A leucine flanked by a second leucine and a methionine forms a greasy stretch of loop on the target, a DUF4429 domain-containing protein from Streptomyces. The site also includes a histidine, a tyrosine and several positively charged side chains.

The target's sequence is: MDIQVKGVLGTISYDGEWVTITKAPVGPKPAPVRIRAADITGTRFKAGSLLMHGYVQFVLPGSLAAGEKSGLTHGGRPPYEDPHSLSIPRKSNDAAEKLIAAVEQARS

The starting design, a helical minibinder of 74 residues, is: SSIDEEMARFFAALSARTGMTLRALGLILEREIGPREALEIVKRLRKALKRMGEDIDEEDFDELERYLEEEARQ

A model of the two together, with the target as the first chain:
């Protein structure tokens, strides 16, 4: 377990091969989402700030990041329901950047 | 279990859904109901989140509370 990012109501971890997104909403926890780095076709990152959380989003084959359809005029934030993304508080910015860099190295 | 925990879950969910930080939500509360009332809710929210085991940004809450305390004196 090499890199972990604490997000808003969830975590993202990366072990060198697999990204795991674990969400902890109110109520029953869903199963973790696991994404092999080699299958990721893109990553999106926005740094969190005092007033707005950032986010990390992974793009998979055959899909588009939800925000890309209208993101230029709306900032491109993934919808809350996107299972391949997680909002990031600004304290987690550095960890998120490290995780994304590691994933990008592995997916090529 | 308590009304405060239900409130804390609501604000955490709203934060997650909108992308707004709890700091931003606290500032909106100040605008809507005034600094004295907003401070009271922020203190209850902070305490409830801690009881629920949430890892909160203590410094961020300290700064927000200090700001609201100053506004409440004016």
């Amino acid at each position: 377990m090499d890199i972990q990012v604490k997000g808003v109501l969830g975590t993202i971890s990366y072990d060198g091969e697999w990204v795991t997104i674990t969400k902890a909403p109110v109520g029953p926890k869903p199963a973790p989402v696991r994404i092999r780095a080699a299958d990721i076709t893109g990553t999106r990152f926005k740094a969190g700030s005092l007033l707005m959380h950032g986010y990390v989003q992974f793009v998979l084959p055959g899909s588009l990041a939800a925000g890309e359809k209208s993101g230029l005029t709306h900032g491109g934030r993934p919808p809350y329901e996107d299972p391949h993304s997680l909002s990031i508080p600004r304290k987690s910015n550095d960890a998120a950047e490290k995780l994304i860099a590691a994933v990008e190295q592995a997916r090529s | 279990s308590s009304i405060d925990e239900e409130m804390a879950r609501f604000f955490a969910a709203l934060s997650a859904r909108t992308g707004m930080t709890l700091r931003a939500l606290g500032l909106i509360l100040e605008r809507e109901i005034g600094p004295r009332e907003a401070l009271e809710i922020v203190k209850r929210l902070r305490k409830a989140l801690k009881r629920m085991g949430e890892d909160i940004d203590e410094e961020d809450f300290d700064e927000l509370e200090r700001y609201l305390e100053e506004e409440a004196r004016q």

The structures and effects described here all come from computation, and none has been checked by experiment. Each mutant is made from, and compared with, the working design, the best one so far. Its changes are carried forward only where this is stated.

What does S15T, in the binder's first helix, do?

It is predicted to destabilize the complex. Serine and threonine both merely brush the target's H53, so the local contacts do not explain the result. Elsewhere some contacts form while others break, including the one between binder M20 and target M52.

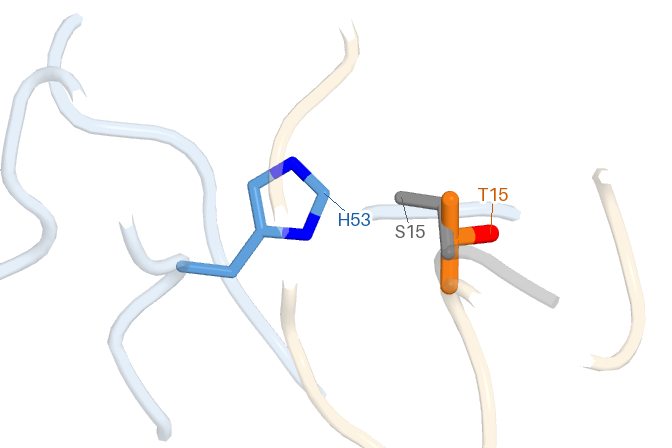
S15T beside target H53, with the old side chain in gray, the new one in orange and the target in blue. In every panel, a dashed line is a polar contact in that particular model; the text follows the consensus of the predictions, so the two can differ.

How does T21K, in the loop after that helix, fare?

This mutant is predicted to destabilize the complex greatly. The binder's T21 nestles against target L50, L51, M52 and H53, and its hydroxyl hydrogen-bonds to the backbone of L50 and L51. Lysine keeps the packing, but its side-chain bonds shift to S49 and L50, and its positive charge comes near the target's R90. Both its length and its charge probably count against it.

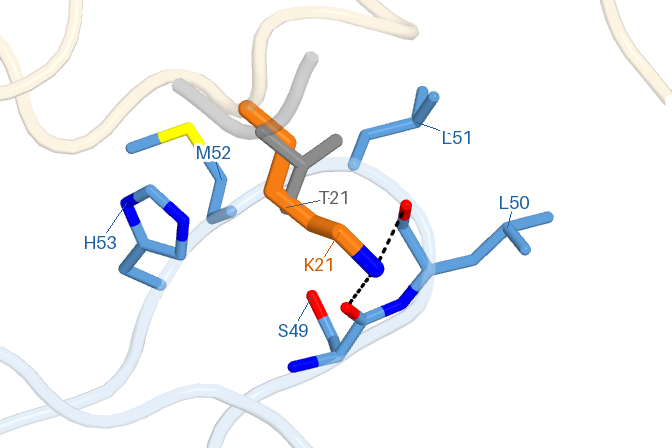
T21K and the target loop from S49 to H53.

What happens with R23F, in the second helix?

The change is predicted to stabilize the complex, and it enters the working design. Arginine sits near the like charge of target R90, whereas phenylalanine lies against target L50 and L51. The binder's D60 also gains a salt bridge with R90. The likely benefit is that a repulsion gives way to nonpolar contact.

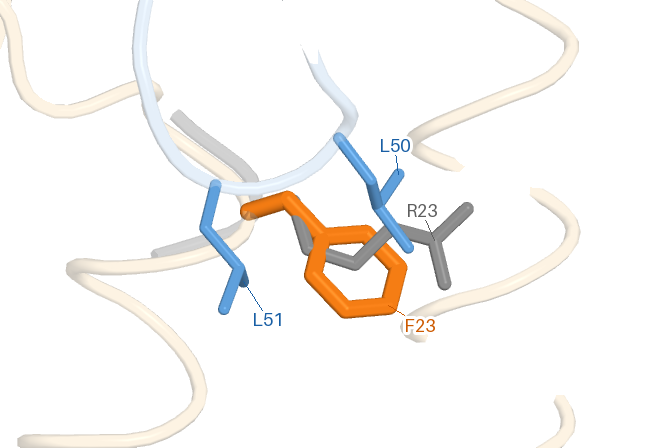
R23F with the target's L50 and L51.

What is the effect of T21I, in the binder's loop?

A large destabilization is predicted. The mutant cannot be placed reliably on the target, so its contacts are unknown. Isoleucine is bulkier than threonine and has no hydroxyl to offer the backbone of target L50 and L51, which may be the cause.

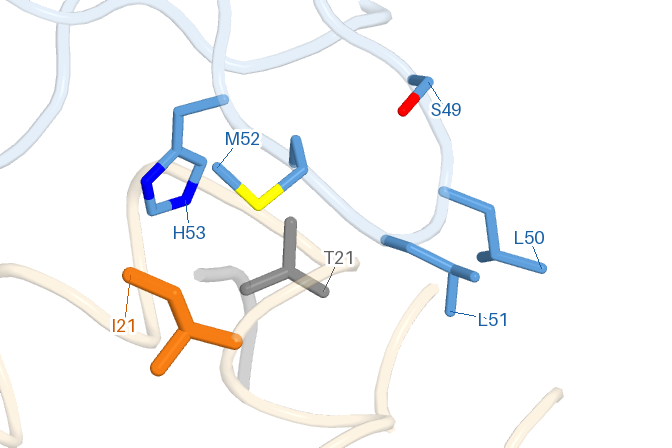
T21I laid onto the earlier design's pose, with target S49 to H53.

How does the complex respond to D60H, in the fourth helix?

It is predicted to become less stable. Histidine touches target L50 and R90 and hydrogen-bonds to the latter, but the aspartate's salt bridge with R90 is gone. The charge pair seems to be worth more than these contacts and those gained along the binder's first helix.

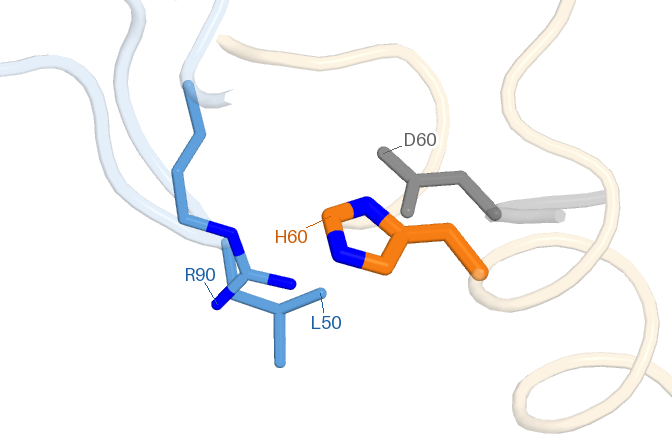
D60H next to target L50 and R90.

What comes of making A16G, R17K, M20V and F23L together?

The combination is predicted to destabilize the complex strongly. Binder K17 keeps the arginine's contacts with target Y80 and E81, but the other three positions loosen. G16 only grazes target Y80, V20 gives up firm contact with M52, and L23 retains just a light touch on L50. Binder D60 also switches from target R90 to K91. Lost packing is a plausible cause, though no single change can be blamed.

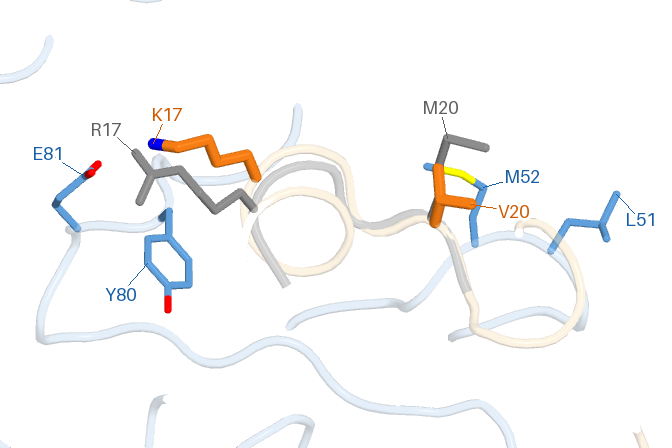
R17K and M20V with target L51, M52, Y80 and E81.

And R17M, near the end of the first helix?

Methionine here is predicted to destabilize the complex. Arginine rests on the target's Y80 and forms a salt bridge with E81, while methionine makes no lasting contact. A long, positively charged side chain appears to suit this pairing of a ring and an acid.

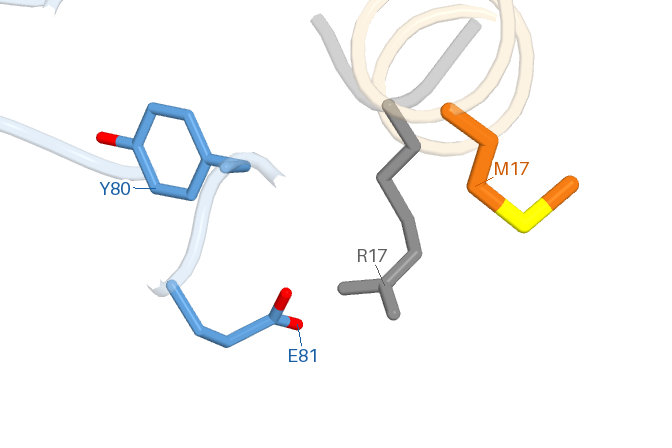
R17M near the target's Y80 and E81.

What does A24K do in the second helix?

It is predicted to stabilize the complex, and it joins R23F in the working design. Alanine reaches only target L51, but lysine reaches M52 as well, and binder D60 now also touches target L50. Lysine forms no salt bridge here, so the gain probably comes from the hydrocarbon part of its side chain covering more of the greasy loop.

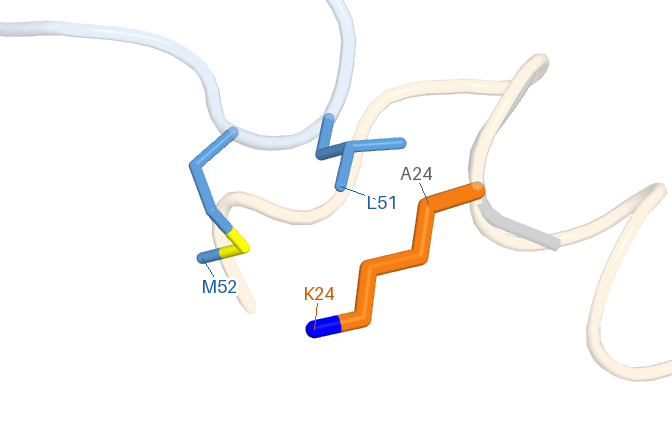
A24K with target L51 and M52.

How does T21S compare with the working design?

The mutant is predicted to destabilize the complex. Serine preserves the hydrogen bonds to the backbone of target L50 and L51, but without threonine's methyl group it stays snug against L51 alone, losing its packing with L50, M52 and H53. The hydroxyl apparently does only part of threonine's job.

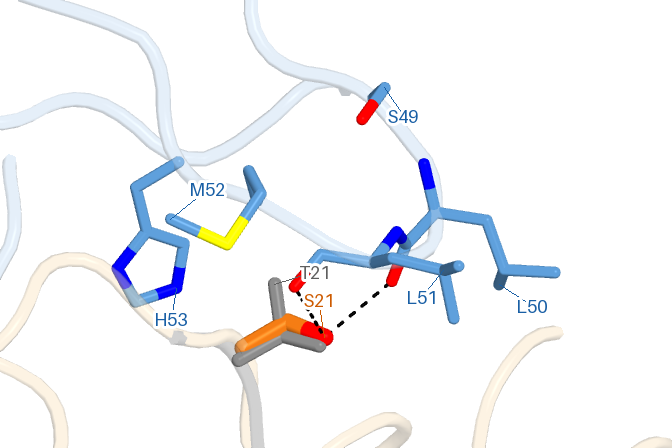
T21S alongside target residues S49 to H53.

What follows from combining S15A, F23S, K24A and I56V?

The complex is predicted to be far less stable. Binder position 23 loses target L51, position 24 loses M52, and the faint contacts of positions 15 and 56 with target H53 and K91 disappear. Binder M20 also comes away from M52. Thinner cover over the target's loop may explain this, but the four changes cannot be separated.

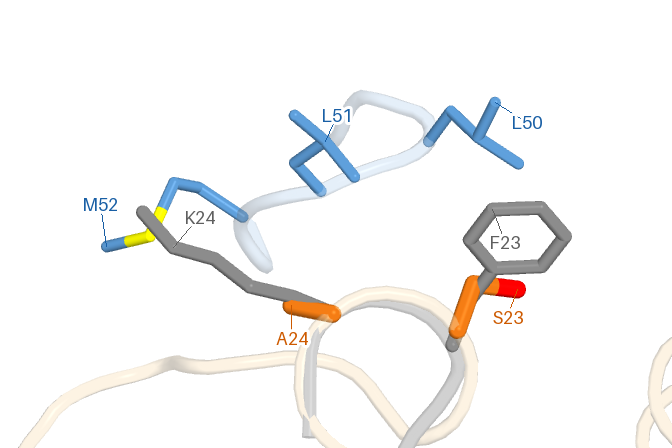
K24A and F23S with the target's L50, L51 and M52.

What about R9K, in the first helix?

Predicted stability is essentially unchanged, so the working design keeps its arginine. Both side chains lean on the target's V26, and either long, positive residue seems to serve.

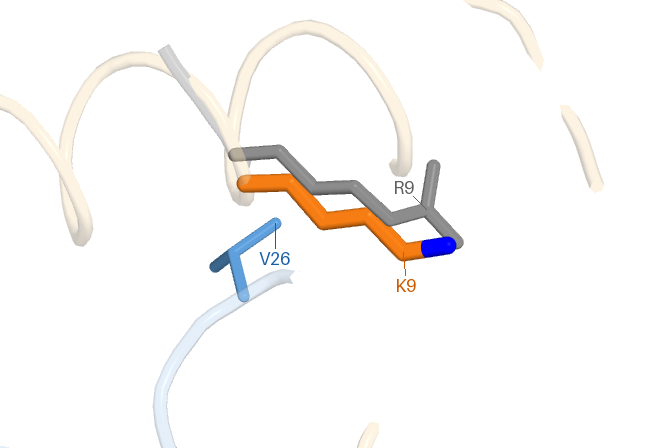
R9K beside target V26.

How does E63A, in the fourth helix, turn out?

It is predicted to leave the complex about as stable as before. Glutamate only skims target L50 in the working design and alanine has no steady partner, so there seems little to lose.

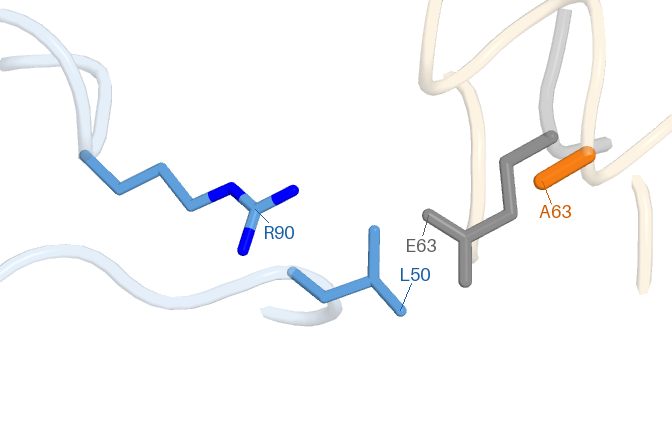
E63A with target L50 and R90.

What is the result of A13D, in the first helix?

The prediction is neutral, and the alanine stays. Aspartate reaches the target's V26, where alanine has no regular contact. A charged group is a poor partner for valine, which may be why the added contact brings no clear benefit.

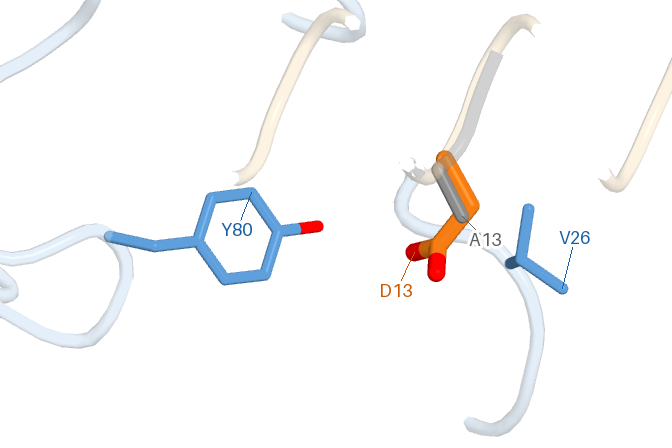
A13D with the target's V26 and Y80.

What does E63F bring to the fourth helix?

It is predicted neither to stabilize nor to destabilize the complex appreciably. The ring settles against target L50, which glutamate scarcely reaches. The contacts do not explain why this nonpolar pairing earns nothing.

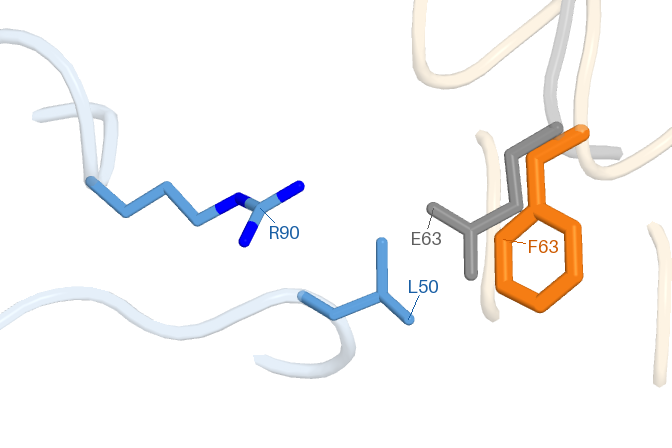
E63F near target L50 and R90.

How do A12L, A13D, A16V and L22F fare as a group?

Together they are predicted to stabilize the complex, and all four enter the working design. Binder L12 presses on target L9, which alanine hardly reaches, and V16 holds the existing contacts with target L9 and Y80 using a larger side chain. Binder D13 and F22 make no consistent target contact, and R17 stops resting on Y80. Fuller packing around L9 is a reasonable explanation, but only A13D has been tried alone, with a neutral result, so the credit stays with the group.

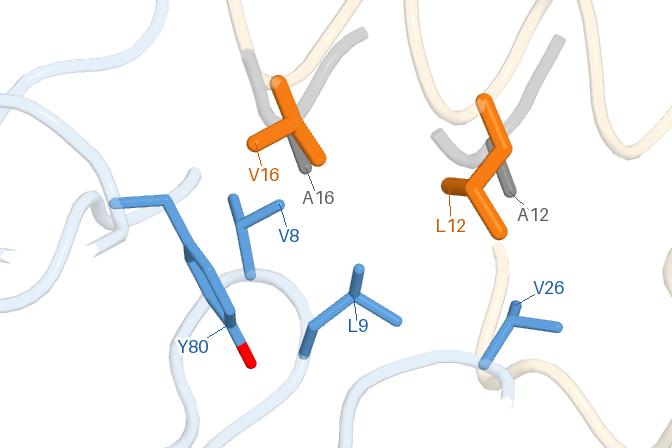
A16V and A12L among target V8, L9, V26 and Y80.

What does F23L do on its own?

Leucine is predicted to destabilize the complex. Like phenylalanine it contacts target L50 and L51, although binder D60 loses its touch on L50. The broader aromatic ring probably covers the two leucines more fully.

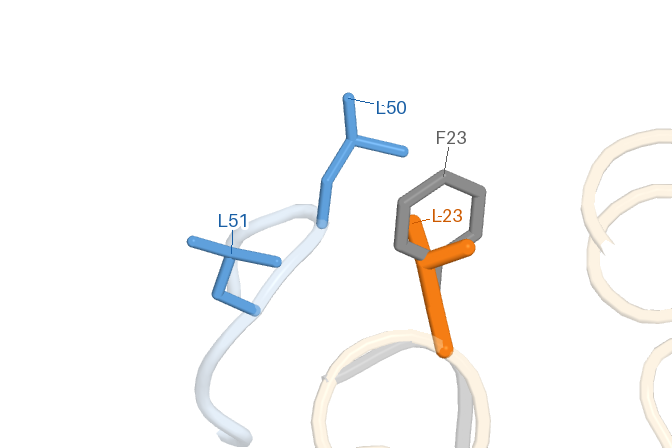
F23L with the target's L50 and L51.

And what happens with T21V, in the binder's loop?

This change is predicted to destabilize the complex severely. Valine has nearly threonine's shape and keeps both the packing along target L50 to H53 and the main-chain hydrogen bond with L51. It cannot make the hydroxyl's bonds to the backbone of L50 and L51, and binder F23 and D60 both lose contact with L50. This suggests that the hydroxyl anchors the loop and helps to position other parts of the binder.

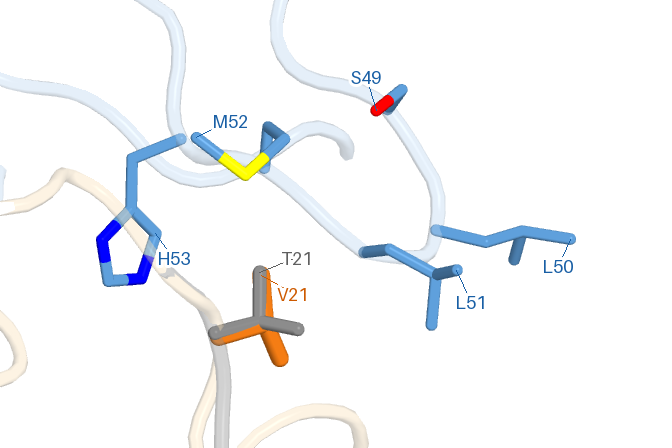
T21V against the target loop from S49 to H53.

The best design overall carries A12L, A13D, A16V, L22F, R23F and A24K. It is predicted to form a far more stable complex than the starting design, and its interface is modelled with confidence.

Its sequence is: SSIDEEMARFFLDLSVRTGMTFFKLGLILEREIGPREALEIVKRLRKALKRMGEDIDEEDFDELERYLEEEARQ

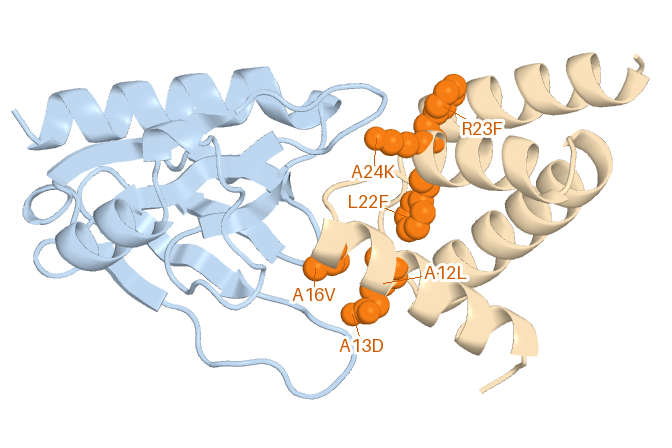
The whole final complex, with the target in pale blue, the binder in pale orange and the side chains that differ from the start as orange spheres.

The predictions favor a binder that grips the target's loop from L50 to H53 by both its backbone and its side chains. Threonine at binder position 21 is central, supplying a hydroxyl for the backbone and a methyl group for packing, while the main chain of G19 and T21 pairs with target H53 and L51. Around it, the favored residues cover nonpolar surface: methionine at 20 on target M52, an aromatic ring at 23 over L50 and L51, and a long side chain such as lysine at 24 across L51 and M52.

Farther out, the predictions favor aspartate at binder position 60 facing target R90, and arginine over methionine at 17. Leucine at 12 and valine at 16 appear to suit the target's L9 and Y80 region, though they are supported only as part of a group. Binder positions 9, 13 and 63 tolerate the changes tried. The things to avoid are replacing T21, shrinking the side chains that cover the target's loop, and bringing positive charge close to its R90.